Designing a minibinder against a tRNA methyltransferase

The target is tRNA (guanosine(18)-2'-O)-methyltransferase from Bacteroidota, possibly just one domain of it. The site is a largely helical surface with nonpolar, polar and charged side chains, bordered by loops. All structures and binding effects here come from models, and none is an experimental measurement.

Target sequence: MLSKNRIKYIRSLEMKKYRKAEKAFLAEGNKLVHDLLGHFSCKLLVATTSWLEANPRLIAQETIEVSPEELSRASLLKTPQEVLAVFEIPSYTRDDTLPARSLCLALDDVQDPGNLGTIIRIADWFGITHIFCSQGTVDAFNPKTVQATMGALARVKLHYCDLKEFIRTQAARHVPVFGTFLDGGNIYSQELSDHGVIVMGNEGNGVSQEVEALVSHKLLIPNYPQGQETSESLNVAVATAIVCAEFRRRMS

Starting binder, 85 residues: RRREELRELMERIIRLFARRYDKLQEDGDDEEAAELFDKFIEIYVAYVRFDGPDFTDEEEDELLEKARDFLDELEDWLDDDDDDQ

Co-folded model of the target and the binder:
Amino acid sequence: MLSKNRIKYIRSLEMKKYRKAEKAFLAEGNKLVHDLLGHFSCKLLVATTSWLEANPRLIAQETIEVSPEELSRASLLKTPQEVLAVFEIPSYTRDDTLPARSLCLALDDVQDPGNLGTIIRIADWFGITHIFCSQGTVDAFNPKTVQATMGALARVKLHYCDLKEFIRTQAARHVPVFGTFLDGGNIYSQELSDHGVIVMGNEGNGVSQEVEALVSHKLLIPNYPQGQETSESLNVAVATAIVCAEFRRRMS
Amino acid sequence: RRREELRELMERIIRLFARRYDKLQEDGDDEEAAELFDKFIEIYVAYVRFDGPDFTDEEEDELLEKARDFLDELEDWLDDDDDDQ
Repeated sequence: MLSKNRIKYIRSLEMKKYRKAEKAFLAEGNKLVHDLLGHFSCKLLVATTSWLEANPRLIAQETIEVSPEELSRASLLKTPQEVLAVFEIPSYTRDDTLPARSLCLALDDVQDPGNLGTIIRIADWFGITHIFCSQGTVDAFNPKTVQATMGALARVKLHYCDLKEFIRTQAARHVPVFGTFLDGGNIYSQELSDHGVIVMGNEGNGVSQEVEALVSHKLLIPNYPQGQETSESLNVAVATAIVCAEFRRRMS
Repeated sequence: RRREELRELMERIIRLFARRYDKLQEDGDDEEAAELFDKFIEIYVAYVRFDGPDFTDEEEDELLEKARDFLDELEDWLDDDDDDQ
């Protein structure tokens, strides 16, 4: 039985202030919840009988068996599946020495939850396990972001920080800092490294001037929109995939 | 080789994929967006490997066919979207 107070609690996690106060985030979906249960501490699991029978060894602090109708009342999805779960938000320790020996992403005011979720999946795909985010970047535990990661959030750690200071620290350590700009050099002809920081910017405004001033290597993704007068720009998640793929191609 | 054809296909694919991906995200179609992204990344990763010494003529033909098929899928979506406008 799912009480009205429980439904209110679950749905409140759509708002950042309640996620912060409860140190909790919401995930929904048969595969997504199953994948996250191995990696995050589950405070509350709400599922149909059929899903629980198919997943008998899963552990949560509290499990509530519900009808599909009850689940639908708590769900934030337009088409609810058979399970939703409330997980504890982990506390990550930041290691500023990582970019000297591994490839990391830095996100300067990425505001769309779908874009962030996709960037997290891209990072996972290319073996980038740490992302450093400006405070203006959308919360990684936003329910829409969580859904868009398709489970990659379990393997990729996000660190929210003063991005300008983080990048300045890396520059002072002679760690290469890369970013994409319309006045950058063709990425396919530039010297790239197997470590450092790749900066991706705001969906509309790109990388801020303050962060741009700290970038040591300006890159251009050629042929988009090369030589065209257009308002169209490459989606930041797609640009991230292209950049990461080229960095990893060089490492083979 | 067909290197120039593949480059031209990929430039169009990137542009059209980005438009469709944005639309799917705006509409909240997260699973379809993820599936489309997976198709894109598979082709793009193969494309960046294309210069490798182990890339056979058969692999070139397969990549070109996959790229053409994906572009057709993206173009079909764009035609439907324009009709809705």

The binder presents two helices to the site. Each round mutates the reference, meaning the best design so far. Mutations always belong to the binder.

Problem. What does V48R, on helix 2, do to the starting design?

Solution. It is predicted to boost binding. Valine rests against target R249. Arginine keeps that contact, reaches target Y188 and forms a salt bridge with target E246. These gains seem to outweigh placing a positive charge near R249. V48R enters the reference.

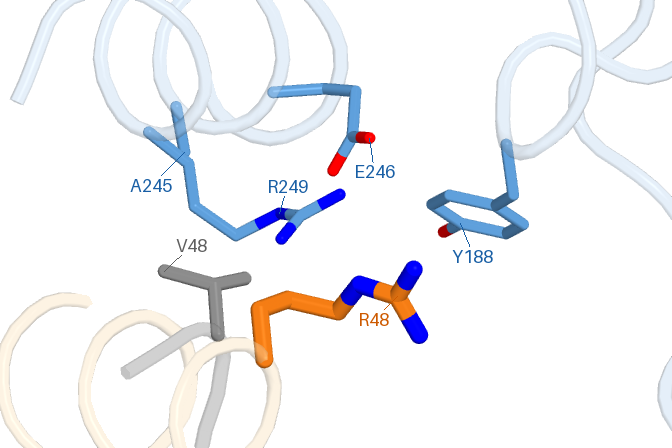
V48R beside target Y188, E246 and R249, with the old side chain gray, the new one orange and target residues blue. Here and below, any dashes link polar atoms that lie close in one sampled model; the text counts only contacts that most of the models share.

Problem. How do two charge-preserving mutations on helix 2, D30E+R49K, fare?

Solution. They rank about level with the reference. D30 has no lasting contact, and the longer glutamate only grazes target G114, K144 and A148. Lysine at 49 trades a hydrogen bond to target S252 for a faint touch, while binder I14 meets target I242. The small changes may cancel, and neither mutation is kept.

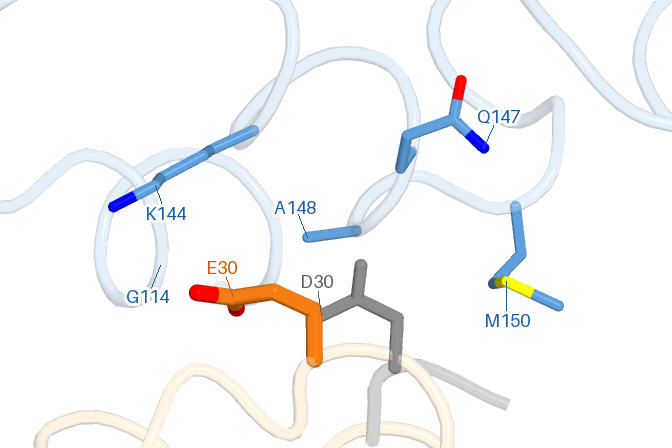
D30E near target G114, K144 and A148.

Problem. Does reversing a charge on helix 1 with E8R matter?

Solution. The prediction hardly moves. Neither side chain holds a contact with the target, which probably explains the indifference. A backbone hydrogen bond from binder Q25 to target K144 shows up elsewhere without evident benefit. The reference keeps E8.

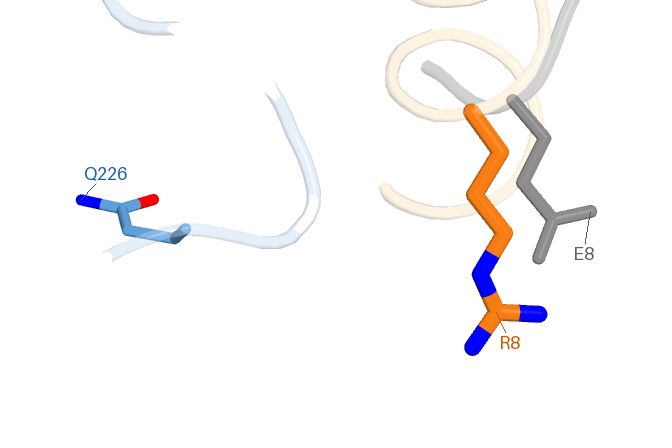
E8R with target Q226.

Problem. What follows from A18S+R49H+D51T, spread over both helices?

Solution. This design comes out ahead in the prediction. A18 has no regular partner, whereas serine nestles against target L234 and V238 and hydrogen-bonds to the backbone of N235. A small hydroxyl suits a close approach to a loop. H49 gives up the bond to target S252 to lie against R249, which the previously unengaged position 51 now brushes. Binder I14 also gains target L234 and I242. The credit cannot be divided, and all three mutations carry forward.

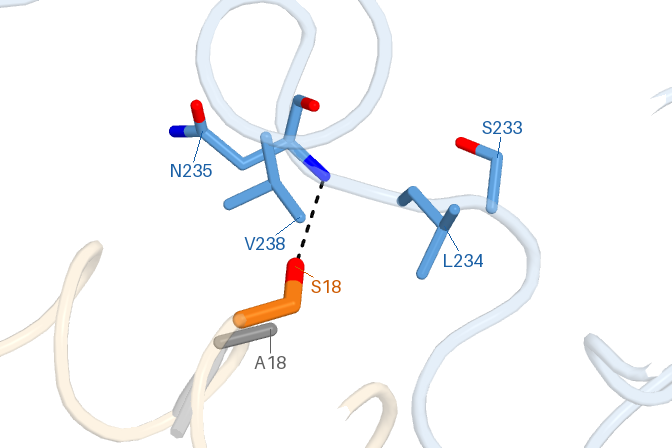
A18S beside target L234, N235 and V238.

Problem. What is the effect of R15Q+F40S?

Solution. The pair ranks lower. Position 15 on helix 1 merely swaps a glancing contact with target P225 for one with N223. On helix 2, F40 covers target V238 and I242, and serine reaches neither. Uncovering that nonpolar patch is the likelier cost, so far as a double mutant can tell us. The reference stands.

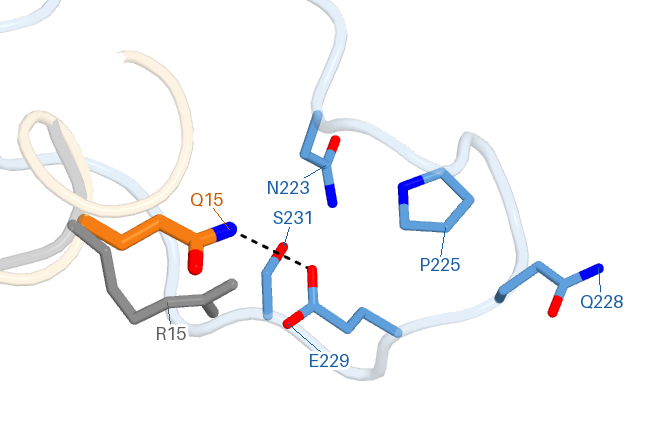
R15Q near target N223 and P225.

Problem. What happens when E11N+D38S removes one acid from each helix?

Solution. Predicted binding is diminished. Position 11 goes from skimming target N223 to leaning on Y224. D38 forms a salt bridge with target R121, and serine offers only a neutral hydrogen bond in its place. The lost charge pairing plausibly accounts for the decline. Both mutations are dropped.

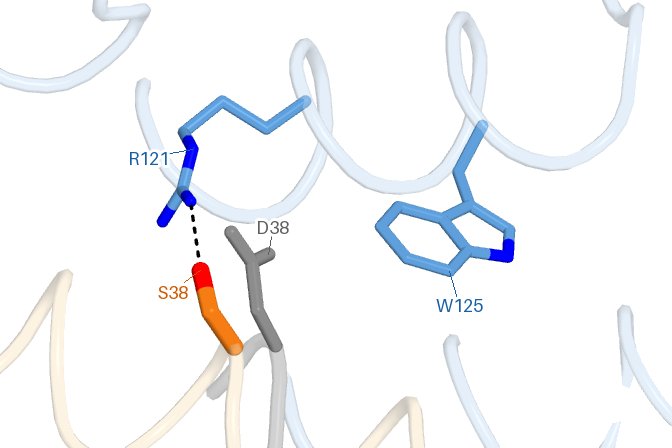
D38S with target R121 and W125.

Problem. Where does R15H+Y21L+F40Y land?

Solution. It is inferior by the score. H15 loses arginine's light touch on target P225. Y21, on helix 1, lies against target T118 and hydrogen-bonds to it, while leucine meets N235 instead. Y40 keeps target V238 but loses I242, perhaps because a hydroxyl fits that greasy spot poorly. Binder Q25 gains a bond to target N235, but binder D22 fits less closely there, and binder F37 loses target A237 and V238. Nothing is retained.

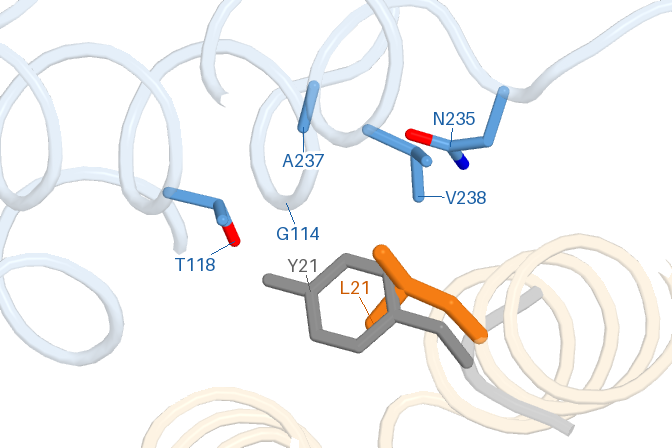
Y21L among target T118, N235 and V238.

Problem. How does helix 2 take D30T+F37W+Y44R?

Solution. The design falls far behind in the prediction, and the model cannot place it reliably. In the reference, D30 now pairs with target K144, F37 sits among target T118, I122, A237, V238 and A241, and Y44 covers target I242 and A245 while hydrogen-bonding to Y188. Tryptophan may be too bulky and arginine unsuited to a nonpolar surface, but without a trustworthy pose these are guesses. The reference is unchanged.

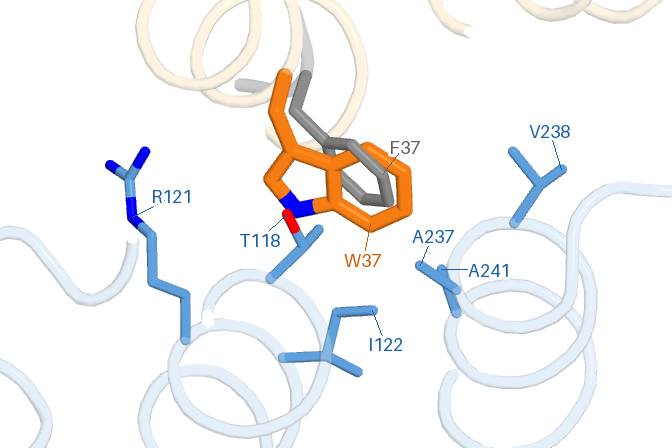
F37W with target T118, I122, A237, V238 and A241.

Problem. What does D22G, on helix 1, do by itself?

Solution. It is predicted to diminish binding. Aspartate sits against target N235 and hydrogen-bonds to it, whereas glycine scarcely reaches it. A new bond from binder Q25 to N235 apparently fails to compensate, and glycine also tends to destabilize helices. D22 stays.

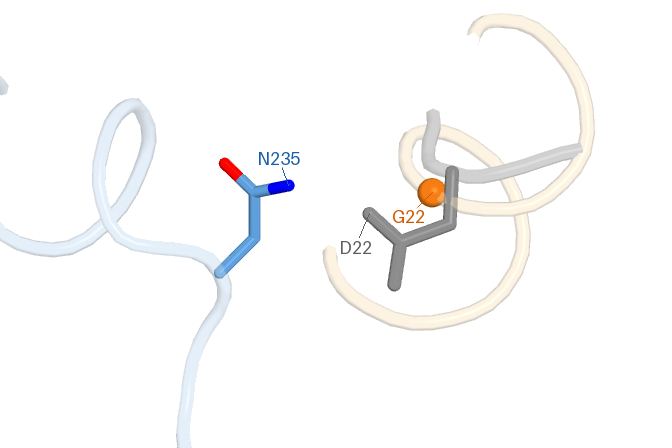
D22G beside target N235.

Problem. And A34K, which puts a long, charged side chain on helix 2?

Solution. It roughly ties with the reference. Alanine and lysine both contact target M150, and the extra length finds no new partner. The position seems to tolerate a flexible side chain without rewarding it, so A34 remains.

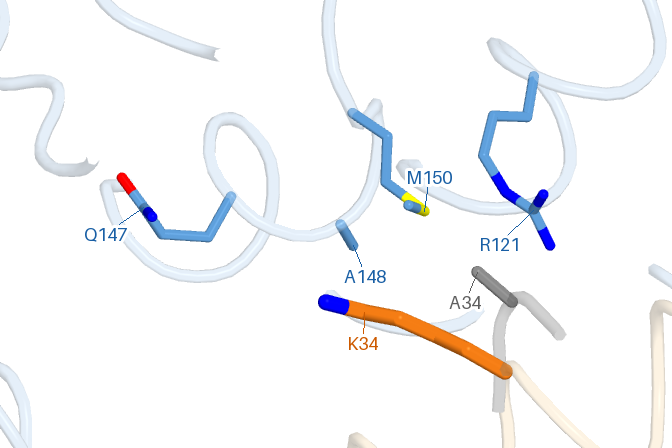
A34K near target R121 and M150.

Problem. What comes of E11K+S18P+Y47V?

Solution. It ranks far lower. K11 moves from the fringe of target N223 onto Y224, and position 47 on helix 2 is disengaged either way. P18 keeps target V238 but loses L234 and the bond to the N235 backbone. Binder I14 loses target L234 and I242, and binder D22 loosens against N235, though binder D27 gains a backbone bond to target K78. Proline distorting helix 1 is a reasonable suspect. All three are discarded.

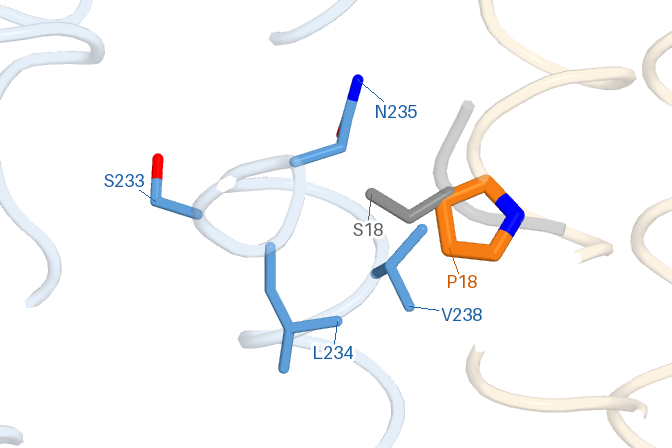
S18P beside target L234, N235 and V238.

Problem. What if Y21M+Y44H replaces a tyrosine on each helix?

Solution. The result is superior by the score. M21 leaves target T118 and its hydrogen bond for nonpolar V238. H44 keeps target I242 but gives up Y188 and A245. Elsewhere, binder Q25 bonds to target N235, binder D30 settles against target K144 and A148, and binder D22 eases off N235. Slimmer side chains may let the helices seat differently, though the contacts give no clear explanation. Both mutations join the reference.

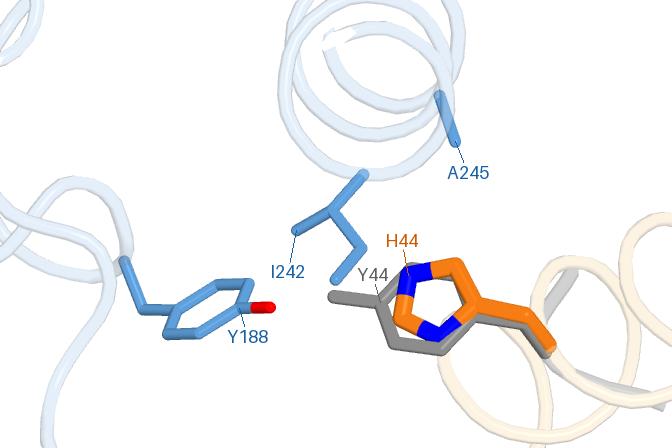
Y44H with target Y188, I242 and A245.

Problem. How does D30Y+I41V+H44I, all on helix 2, compare?

Solution. Predicted binding drops sharply. Y30 abandons target A148 and the salt bridge with K144, turning up against L77, Q147 and M150. V41 still meets target W125, as now does binder D38, and I44 adds target A241 to I242. Binder Q25, however, loses its hydrogen bonds to target N115 and N235. This suggests a shifted pose, with no single mutation clearly responsible. The reference holds.

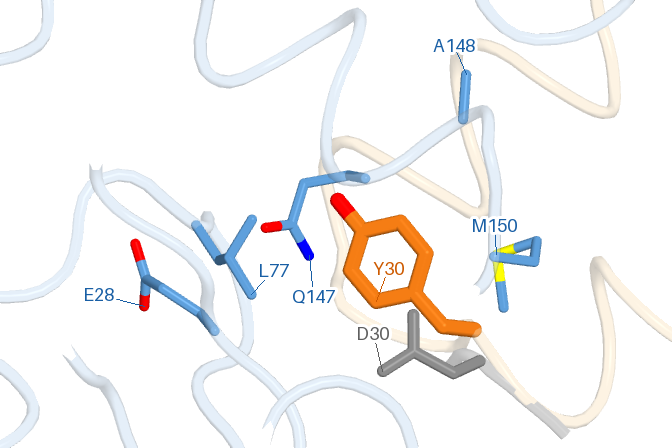
D30Y with target L77, Q147 and M150, the old binder overlaid on the new pose.

Problem. What about D30Y+E31V+F37S, on the same helix?

Solution. This combination ranks higher. Y30 again forfeits the salt bridge, but here lies along target P113, G114 and K144, so tyrosine alone is unlikely to explain the previous drop. Position 31 goes from grazing target M150 to resting on Q147. S37 surrenders phenylalanine's broad nonpolar contact, only brushing target T118 and I122, and binder F40 loses target V238. In return, binder M21, E35 and D38 fit against target N235, M150 and R121, respectively. Less bulk at 37 may let its neighbours draw closer. All three are adopted.

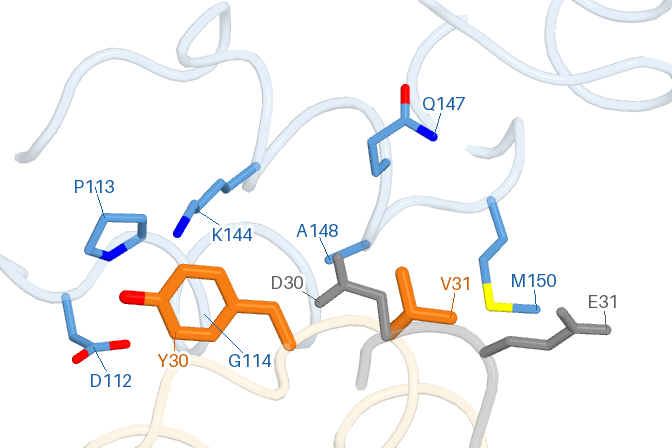
D30Y+E31V with target P113, G114, K144 and Q147.

Problem. What is the outcome of E8R+A34Y+S37F?

Solution. It comes out behind in the prediction. Position 8 remains out of contact. A34 only skims the target, while Y34 lies against target R121 and M150 and hydrogen-bonds to R121. F37 recovers its old nonpolar partners, and binder F40 regains target V238. Yet binder V31, E35 and D38 lose their close fit to target Q147, M150 and R121. Since E8R alone changed little earlier, the two rings may be propping helix 2 away. None is kept.

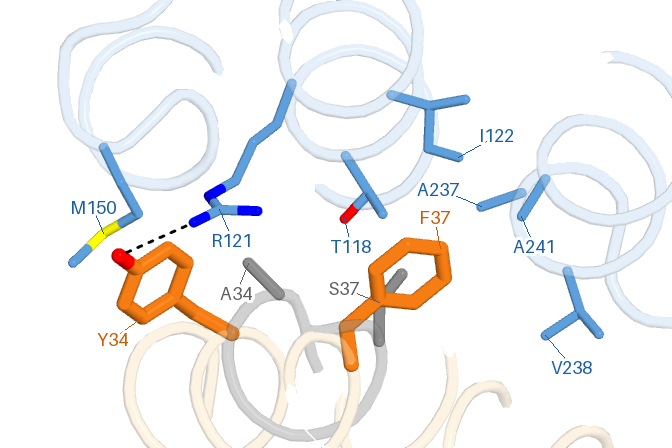
A34Y+S37F with target T118, R121, I122, M150 and V238.

The best design overall is thus the reference carrying A18S+Y21M+D30Y+E31V+F37S+Y44H+V48R+R49H+D51T. It ranks far above the start, and its interface is modelled with confidence.

Final sequence: RRREELRELMERIIRLFSRRMDKLQEDGDYVEAAELSDKFIEIHVAYRHFTGPDFTDEEEDELLEKARDFLDELEDWLDDDDDDQ

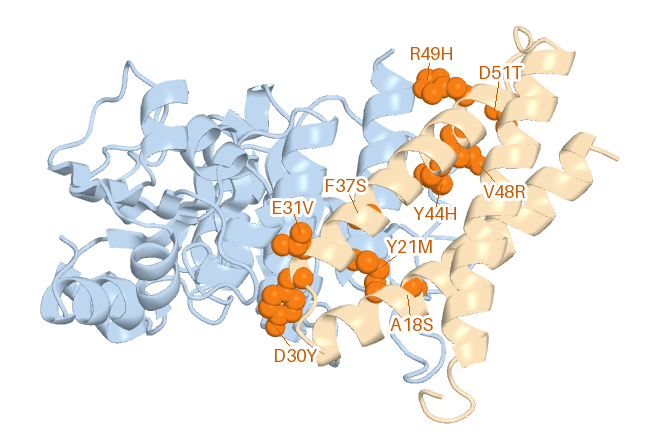
The final complex, with the target pale blue, the binder pale orange and side chains that differ from the start as orange spheres.

What does this target want? The predictions favor a nonpolar core: binder I14, F17, M21, F40, I41 and V45 covering target L234, V238, A241, I242, W125 and F126, with H44 also against I242. Around it they favor matched polar partners. Binder S18, D22 and Q25 hydrogen-bond to target N235, an acid at 38 pairs with target R121, and arginine at 48 pairs with target E246. Of these, only 22 and 48 are tested singly. The favored design also lays a ring at 30 along target P113 and G114, valine at 31 against Q147 and histidine at 49 against R249, with a small residue at 37.

The predictions argue against glycine at 22 and, from combined mutations, against proline at 18, serine at 38 or 40, and rings at both 34 and 37. Added positive charge at 8 or 34 brings no predicted gain. A side chain that touches more of the target appears to help only if its neighbours keep their own hold.